A nanobody against a bacterial HIT family protein

An aspartate on a helix offers both its charged side chain and its backbone at this site on a HIT family protein from Pseudomonadota. The binder is a nanobody, numbered sequentially along its chain.

Target: MFTLHPQLANDCAVVGDYPICRVLLNKQFSQFPWLILVPKRTALRDLTDMPEQDYLPVMEEVRAAHDGLRDLTGADKMNMGAIGNMVPQLHIHLIARFKDDACWPKPVWGNAEAIPYDADALVKMVETLRETLDVTLVSE

Starting nanobody: QVQLVESGGGLVRTGGSLRLSCAASGSSVEIAVAKWYRQAPGLQREWIATIYSPGRIIYASSVEGRFTGSRENEETVYLYLNNLEPEDTAVYYCEVFIASEKQFYWGQGTQVTVSS

Predicted structure:
């Protein structure tokens, strides 16, 4: 049974689901619109732990979220990565970057302080992401 | 400080046309996604169109074919209202994501009144 890692559940708002990935919004860094995609499979740590048949479908979901976030935000550049040193559950970051953002051209990790969304801003961003990414709502 | 102003509303006869404008002003303002809504008295706010950056546009089925969105530049988007009917009478709002602010803003709206 798929279970989202507690740290991801704590730090993120659930945007919705693609067939394979759960889409999250990092709610701790409002200055970088920041999605996290988590393949809904058990025991995945690194990319190559994925079942072979999932690679292409997951990359199509990543592309859809990448393009949707770019189009929504008008980002100058998109960053993508999978790190996982602290949260070992496989998760893929998609981050909207702007030439005027807090740490351009450096990666955001280790180079910016958290500025969490306020409640109204979070609701609006999640609503717009759901519309843009055409995800299925997660019941609960 | 970002300011967002809708304009171009007014009184028009059935079958007429209007062009609504949504203009952002402030330091280093750039509109990314823009969304148009309308609200008639006593009704829920209705989404009508979304204009993405770099310009993909989607419409609610109730207005598709009659309303057209466009982007003038990084600071201004339009909504062209054609073949207006009395049922289109409402206050029209735009809501925009401002790239430099990474936030949504919306204005006070502009009144459209369609007479028979």
């Amino acid at each position: 049974m798929f279970t989202l890692h507690p740290q991801l559940a704590n730090d993120c708002a659930v945007v919705g689901d693609y067939p394979i990935c759960r889409v999250l919004l990092n709610k701790q860094f409002s200055q970088f619109p920041w999605l996290i995609l988590v393949p809904k499979r058990t025991a995945l740590r690194d990319l190559t732990d994925m079942p072979e048949q999932d690679y292409l479908p997951v990359m199509e979901e990543v592309r859809a979220a990448h393009d949707g976030l770019r189009d929504l935000t008008g980002a100058d550049k998109m960053n993508m990565g999978a790190i996982g040193n602290m949260v070992p559950q496989l998760h893929i970051h998609l981050i909207a970057r702007f030439k005027d953002d807090a740490c351009w051209p450096k990666p955001v990790w280790g180079n910016a302080e958290a500025i969490p969304y306020d409640a109204d801003a979070l609701v609006k961003m999640v609503e717009t992401l759901r519309e843009t990414l055409d995800v299925t709502l997660v019941s609960e | 400080q970002v300011q967002l102003v809708e304009s171009g509303g007014g009184l028009v006869r059935t079958g007429g046309s209007l062009r609504l404008s949504c203009a952002a002003s402030g330091s280093s303002v750039e509109i990314a996604v823009a969304k148009w809504y309308r609200q008639a008295p006593g009704l829920q706010r209705e989404w009508i169109a979304t204009i993405y950056s770099p310009g993909r546009i989607i419409y609610a089925s109730s207005v598709e074919g009659r309303f057209t969105g466009s982007r003038e530049n990084e600071e201004t988007v339009y909504l062209y209202l054609n073949n207006l009917e009395p049922e289109d009478t409402a206050v029209y709002y735009c809501e925009v994501f401002i790239a430099s602010e990474k936030q949504f803003y919306w204005g006070q709206g502009t009144q459209v009144t369609v007479s028979s």

All structures and binding changes here are computed, not measured. Each candidate is built from and compared with the reference, the best design so far. Swaps are always in the binder.

(1) Ala32Gly in CDR1 accompanies Ser53Asn in CDR2. Ala32 rests against target Thr73, and Ser53 hydrogen-bonds to target Asp71, backbone to backbone. Predicted affinity increases, and this becomes the reference. Asn53 keeps that bond and adds contact with target Gly74, while Gly32 only grazes the surface. Together they may let the loops settle closer.

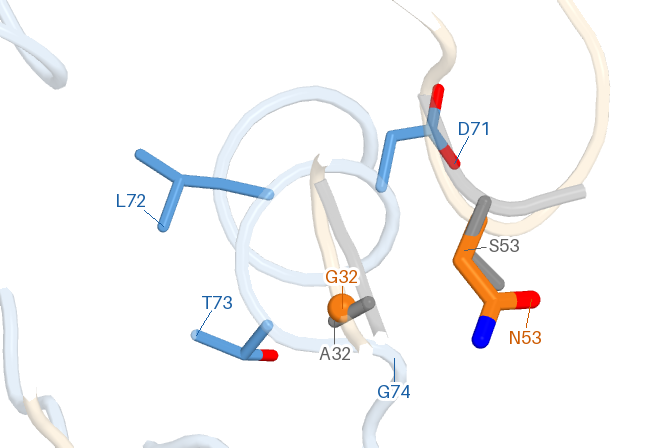
Ser53Asn and Ala32Gly beside target Asp71 to Gly74, with old side chains gray, new ones orange and target residues blue. In every panel, a dashed line is a polar contact in that particular model; the text counts only contacts that most of the models share.

(2) Ser28Asp changes a residue without lasting contact, and Gly32Lys one that skims target Leu72 to Gly74. The candidate is a much poorer predicted binder, with no reliable placement. Lysine may be too long to fit beside the target backbone.

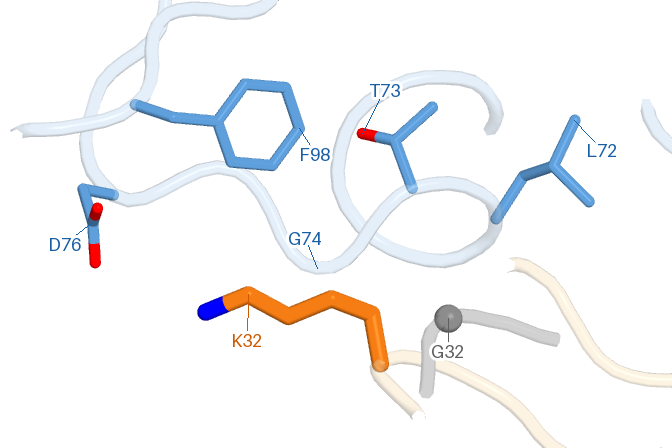
Gly32Lys near target Leu72, Thr73 and Gly74.

(3) Tyr52Val, Phe97Ser, Lys102Asp and Phe104Asp come together. Tyr52 contacts target Asp71 and Thr132, the phenylalanines cover target Leu72, Thr73, Lys124, Met125 and Thr128, and Lys102 meets target Gln31, Pro33 and Phe98. Predicted affinity decreases sharply, and the docking is uncertain. Losing the aromatic rings probably strips away much of the hydrophobic contact.

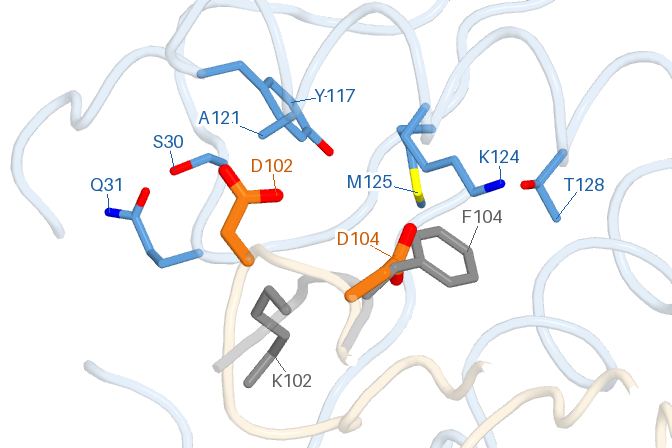
Lys102Asp and Phe104Asp on the reference pose, near target Gln31, Lys124 and Met125.

(4) Pro54Leu and Ala99Asp replace residues lying against target Asp71 and Phe98, respectively. The result is a far poorer predicted binder without a trustworthy pose. Leucine may crowd the helix, or aspartate may be costly to bury beside a ring.

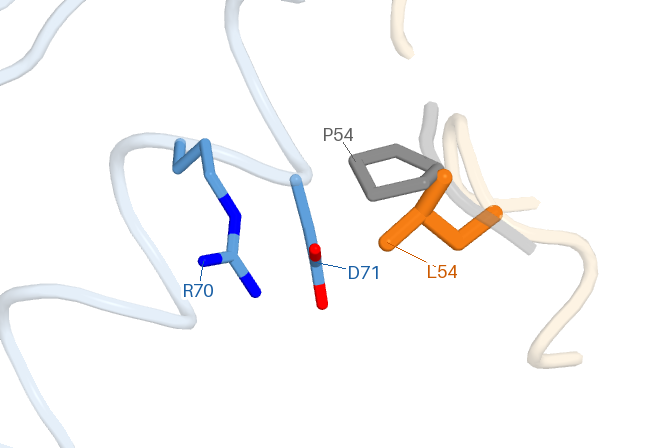
Pro54Leu beside target Arg70 and Asp71.

(5) Phe97Ile and Phe104Leu alter the CDR3 rings that flank target Met125. Predicted affinity decreases greatly, and no convincing complex emerges. Both replacements are hydrophobic, which suggests that ring size or shape matters at one or both positions.

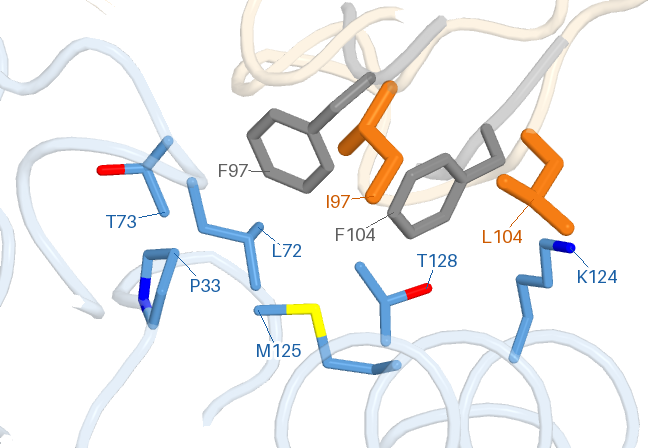
Phe97Ile and Phe104Leu on the reference pose, near target Leu72 and Met125.

(6) Ser28Thr, Val33Tyr, Pro54Val and Ala99His are combined. Ser28 has no steady partner, Val33 touches target Leu72 and bonds to its backbone, and Pro54 and Ala99 meet target Asp71 and Phe98. This is a much poorer predicted binder, with an unresolved pose. Extra bulk at 33 or 99 could obstruct close approach.

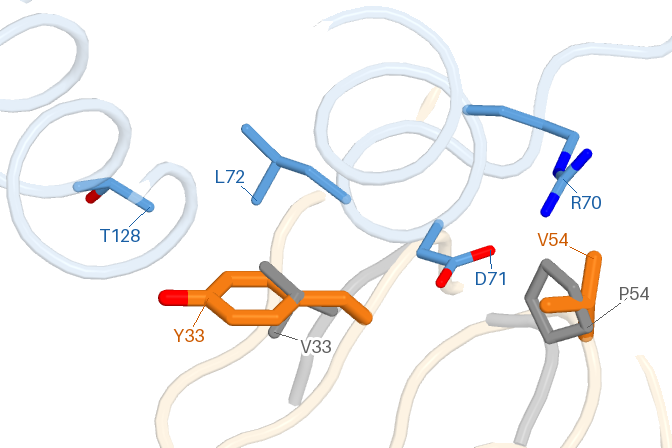
Val33Tyr and Pro54Val near target Asp71 and Leu72.

(7) Lys35Arg changes a residue that hydrogen-bonds to target Thr128 and forms a salt bridge with target Glu131. Asn53Trp changes the neighbor of target Asp71 and Gly74. Predicted affinity decreases. The larger side chains keep those interactions and touch more surface, so the contacts do not explain the loss.

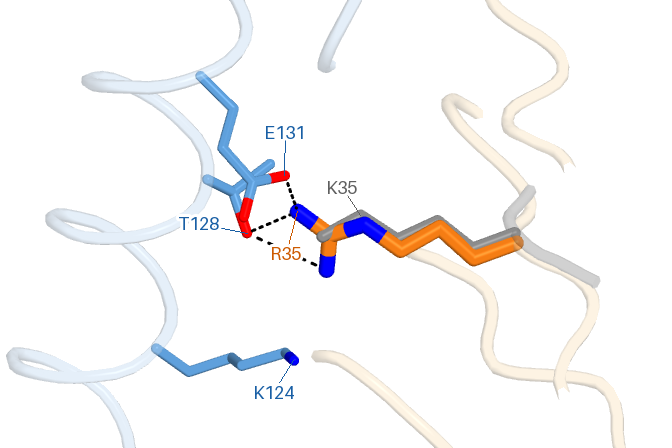
Lys35Arg among target Lys124, Thr128 and Glu131.

(8) Gly32Arg lengthens the residue skimming target Leu72 to Gly74, while Glu95Asp shortens the salt-bridge partner of target Lys124. The pair gives a far poorer predicted binder. The bridge survives and Arg32 leans on target Leu72, but binder Val33 loses its backbone bond there. Bulk at 32 may pry the backbones apart.

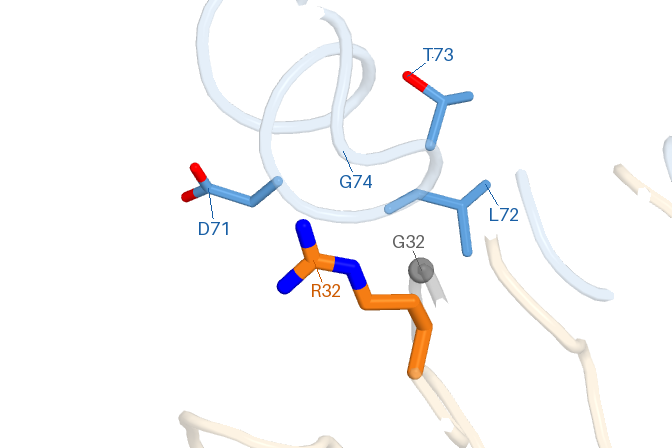
Gly32Arg beside target Asp71 to Gly74.

(9) Phe97Tyr and Ala99Ser each add a hydroxyl. Phe97 lies against target Leu72, Thr73 and Met125, and Ala99 against target Phe98. This is a better predicted binder and the new reference. Those contacts persist, and Ser99 hydrogen-bonds to the backbone of target Thr73. That plausibly helps, although binder Lys35 loses its bond to target Thr128.

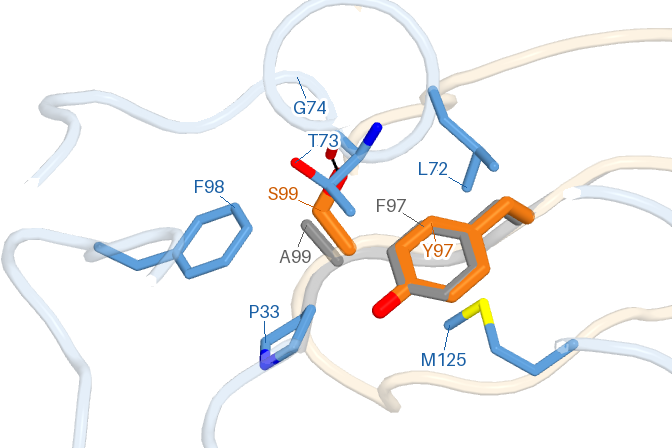
Phe97Tyr and Ala99Ser near target Leu72, Thr73, Phe98 and Met125.

(10) Glu30Arg and Pro54Ser replace residues that brush target Gly74 and target Arg70 and Asp71, respectively. Predicted affinity is essentially unchanged, so the reference stands. Arg30 forms a salt bridge with target Asp76, and Ser54 hydrogen-bonds to target Asp71. These gains may only repay the cost of displacing water.

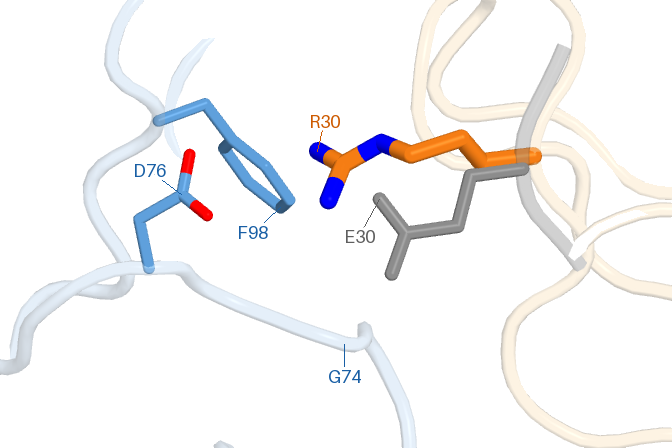
Glu30Arg near target Gly74, Asp76 and Phe98.

(11) Arg56His changes a residue in light contact with target Asp71 and Thr132. Ser99Lys changes the one bonded to target Thr73. Predicted affinity decreases steeply. The nanobody docks differently, with His56 against target Pro33 and Met125, and Lys99 just reaching target Asp100 and Asp101. Lysine may not fit where serine sat.

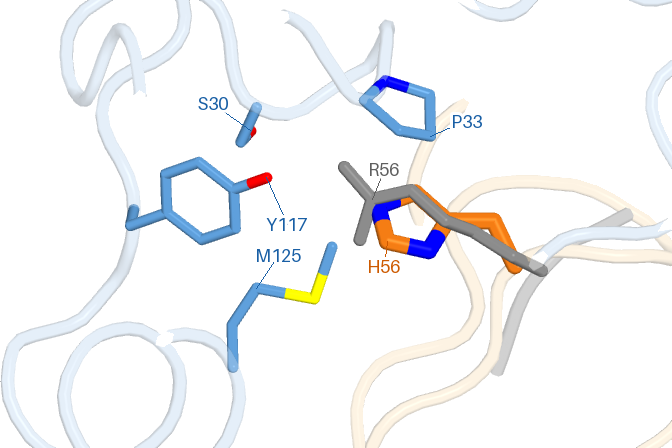
Arg56His near target Pro33 and Met125, with the reference laid onto the new pose.

(12) Glu30Asn, Asn53His, Pro54Asn and Glu95Trp arrive together. The first three sites border target Arg70, Asp71 and Gly74, while Glu95 pairs with target Lys124. The candidate is a much poorer predicted binder and cannot be placed dependably. Replacing a salt bridge with a bulky ring is one possible cause.

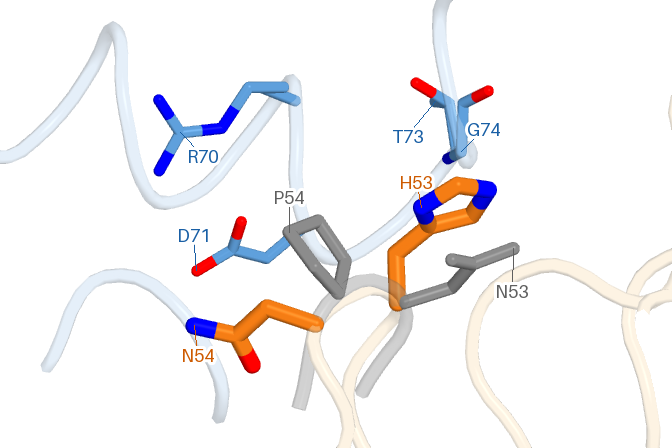
Asn53His and Pro54Asn on the reference pose, near target Asp71 and Gly74.

(13) Glu95Tyr replaces the partner of target Lys124, and Ser100Lys a residue grazing target Asp100. Predicted affinity decreases heavily, leaving the pose in doubt. Tyrosine cannot balance the target lysine's charge, which may matter, though neither swap is tested alone.

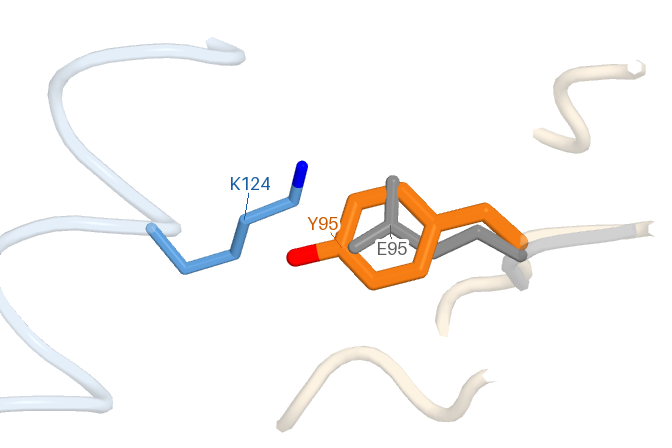
Glu95Tyr on the reference pose, beside target Lys124.

(14) Glu30Arg and Pro54Ser return, at sites skimming target Gly74 and Asp71, alongside Ile58Lys and Lys102Arg. Ile58 has no stable contact, and Lys102 touches target Gln31, Pro33 and Phe98. Predicted affinity increases, and all four swaps enter the reference. Arg30 and Ser54 again engage target Asp76 and Asp71. Lys58 pairs with target Asp134 and bonds to the target Glu131 backbone, while Arg102 pairs with target Asp100. Since candidate 10 was neutral, the gain probably depends on Lys58, Arg102 or both.

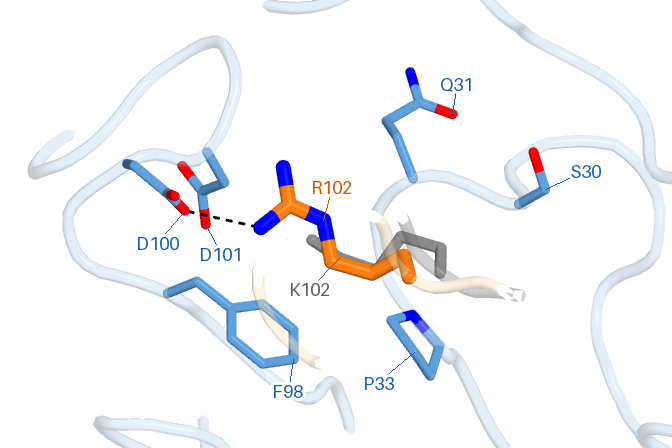
Lys102Arg near target Pro33, Phe98 and Asp100.

(15) Val33Ala trims the residue against target Leu72, and Ile57Val trims one with no regular contact. The candidate is a comparable predicted binder and is not carried forward. Ala33 retains both the packing and the backbone bond, suggesting that valine's branches are dispensable.

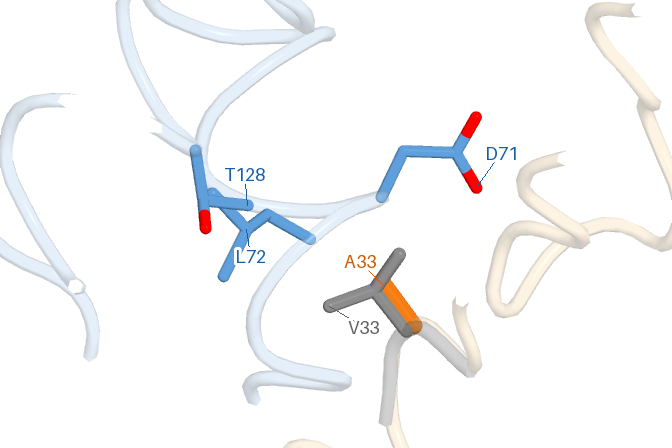
Val33Ala near target Asp71, Leu72 and Thr128.

(16) Val33Ala, beside target Leu72, now joins Ser100Asn at a site that brushes target Asp100. Predicted affinity holds level, and the reference stays. Ala33 again keeps its contacts, and Asn100 remains peripheral, probably too loosely engaged to matter.

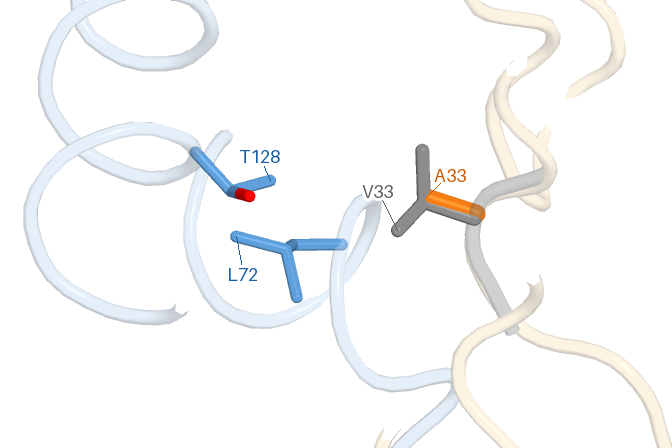
Val33Ala near target Leu72 and Thr128.

(17) Tyr52Met, Arg56Gln, Ser100Arg and Phe104Leu are combined. Tyr52 hydrogen-bonds to target Thr132, Arg56 now pairs with target Asp71, Ser100 grazes target Asp100, and Phe104 covers target Lys124, Met125 and Thr128. A far poorer predicted binder results. The hydrogen bond and salt bridge vanish, Leu104 misses target Met125, and Arg100 gains nothing. The losses likely add up.

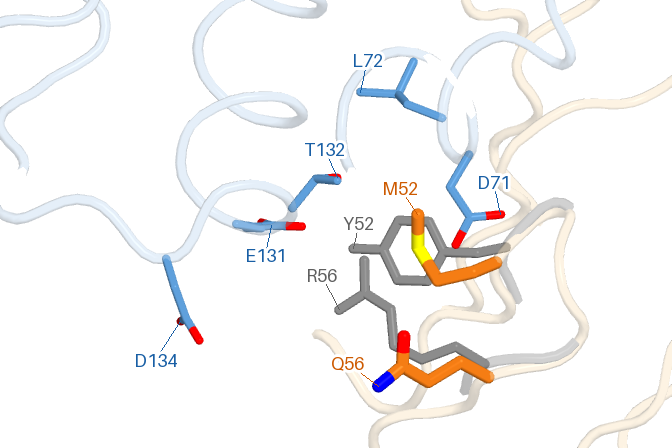
Tyr52Met and Arg56Gln near target Asp71, Leu72 and Thr132.

(18) Tyr52Phe removes the hydroxyl bonded to target Thr132. Arg102Ser shortens a residue that lies on target Pro33 and Phe98 and pairs with target Asp100. Predicted affinity decreases. Phe52 still packs but loses the bond, Ser102 only skims target Ser30 and Gln31, and binder Lys58 and Ser99 lose their links to target Asp134 and Thr73. Either swap could be loosening the wider interface.

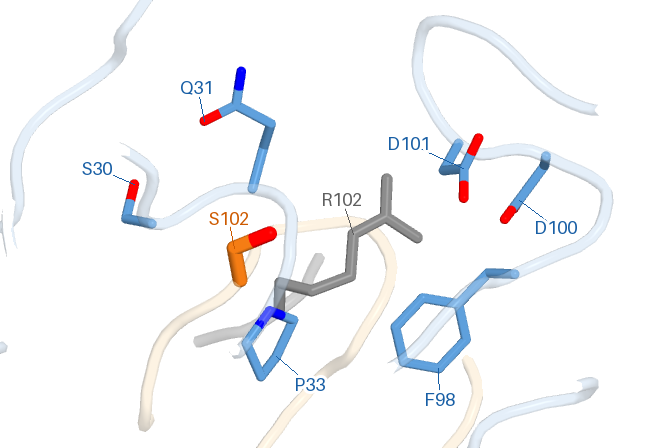
Arg102Ser near target Gln31, Pro33, Phe98 and Asp100.

The best design is candidate 14, which also carries the swaps from candidates 1 and 9. It is a far better predicted binder than the start, with a confidently modelled interface.

Final nanobody: QVQLVESGGGLVRTGGSLRLSCAASGSSVRIGVAKWYRQAPGLQREWIATIYNSGRIKYASSVEGRFTGSRENEETVYLYLNNLEPEDTAVYYCEVYISSERQFYWGQGTQVTVSS

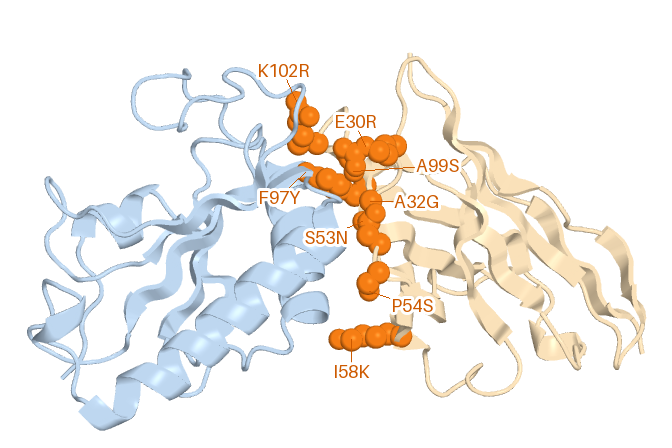
The final complex, with the target pale blue, the binder pale orange and changed side chains as orange spheres.

The predictions favor a close backbone fit, with binder positions 33 and 53 bonded to target Leu72 and Asp71. That fit seems to suit glycine at 32, valine or alanine at 33, asparagine at 53, and serine or proline at 54. They favor aromatic rings at 97 and 104 around target Met125, tyrosine at 52 for target Thr132, and a small serine at 99 for the target Thr73 backbone.

Around this core, the predictions favor matched charges: binder Glu95 for target Lys124, and binder Lys35, Arg56, Lys58 and Arg102 for target Glu131, Asp71, Asp134 and Asp100, respectively. Binder Arg30 reaches target Asp76 without a demonstrated benefit. Because the swaps came in groups, the cautions are inferences: avoid bulk at 32, 33, 53 and 99, loss of the aromatic rings, and replacement of Glu95.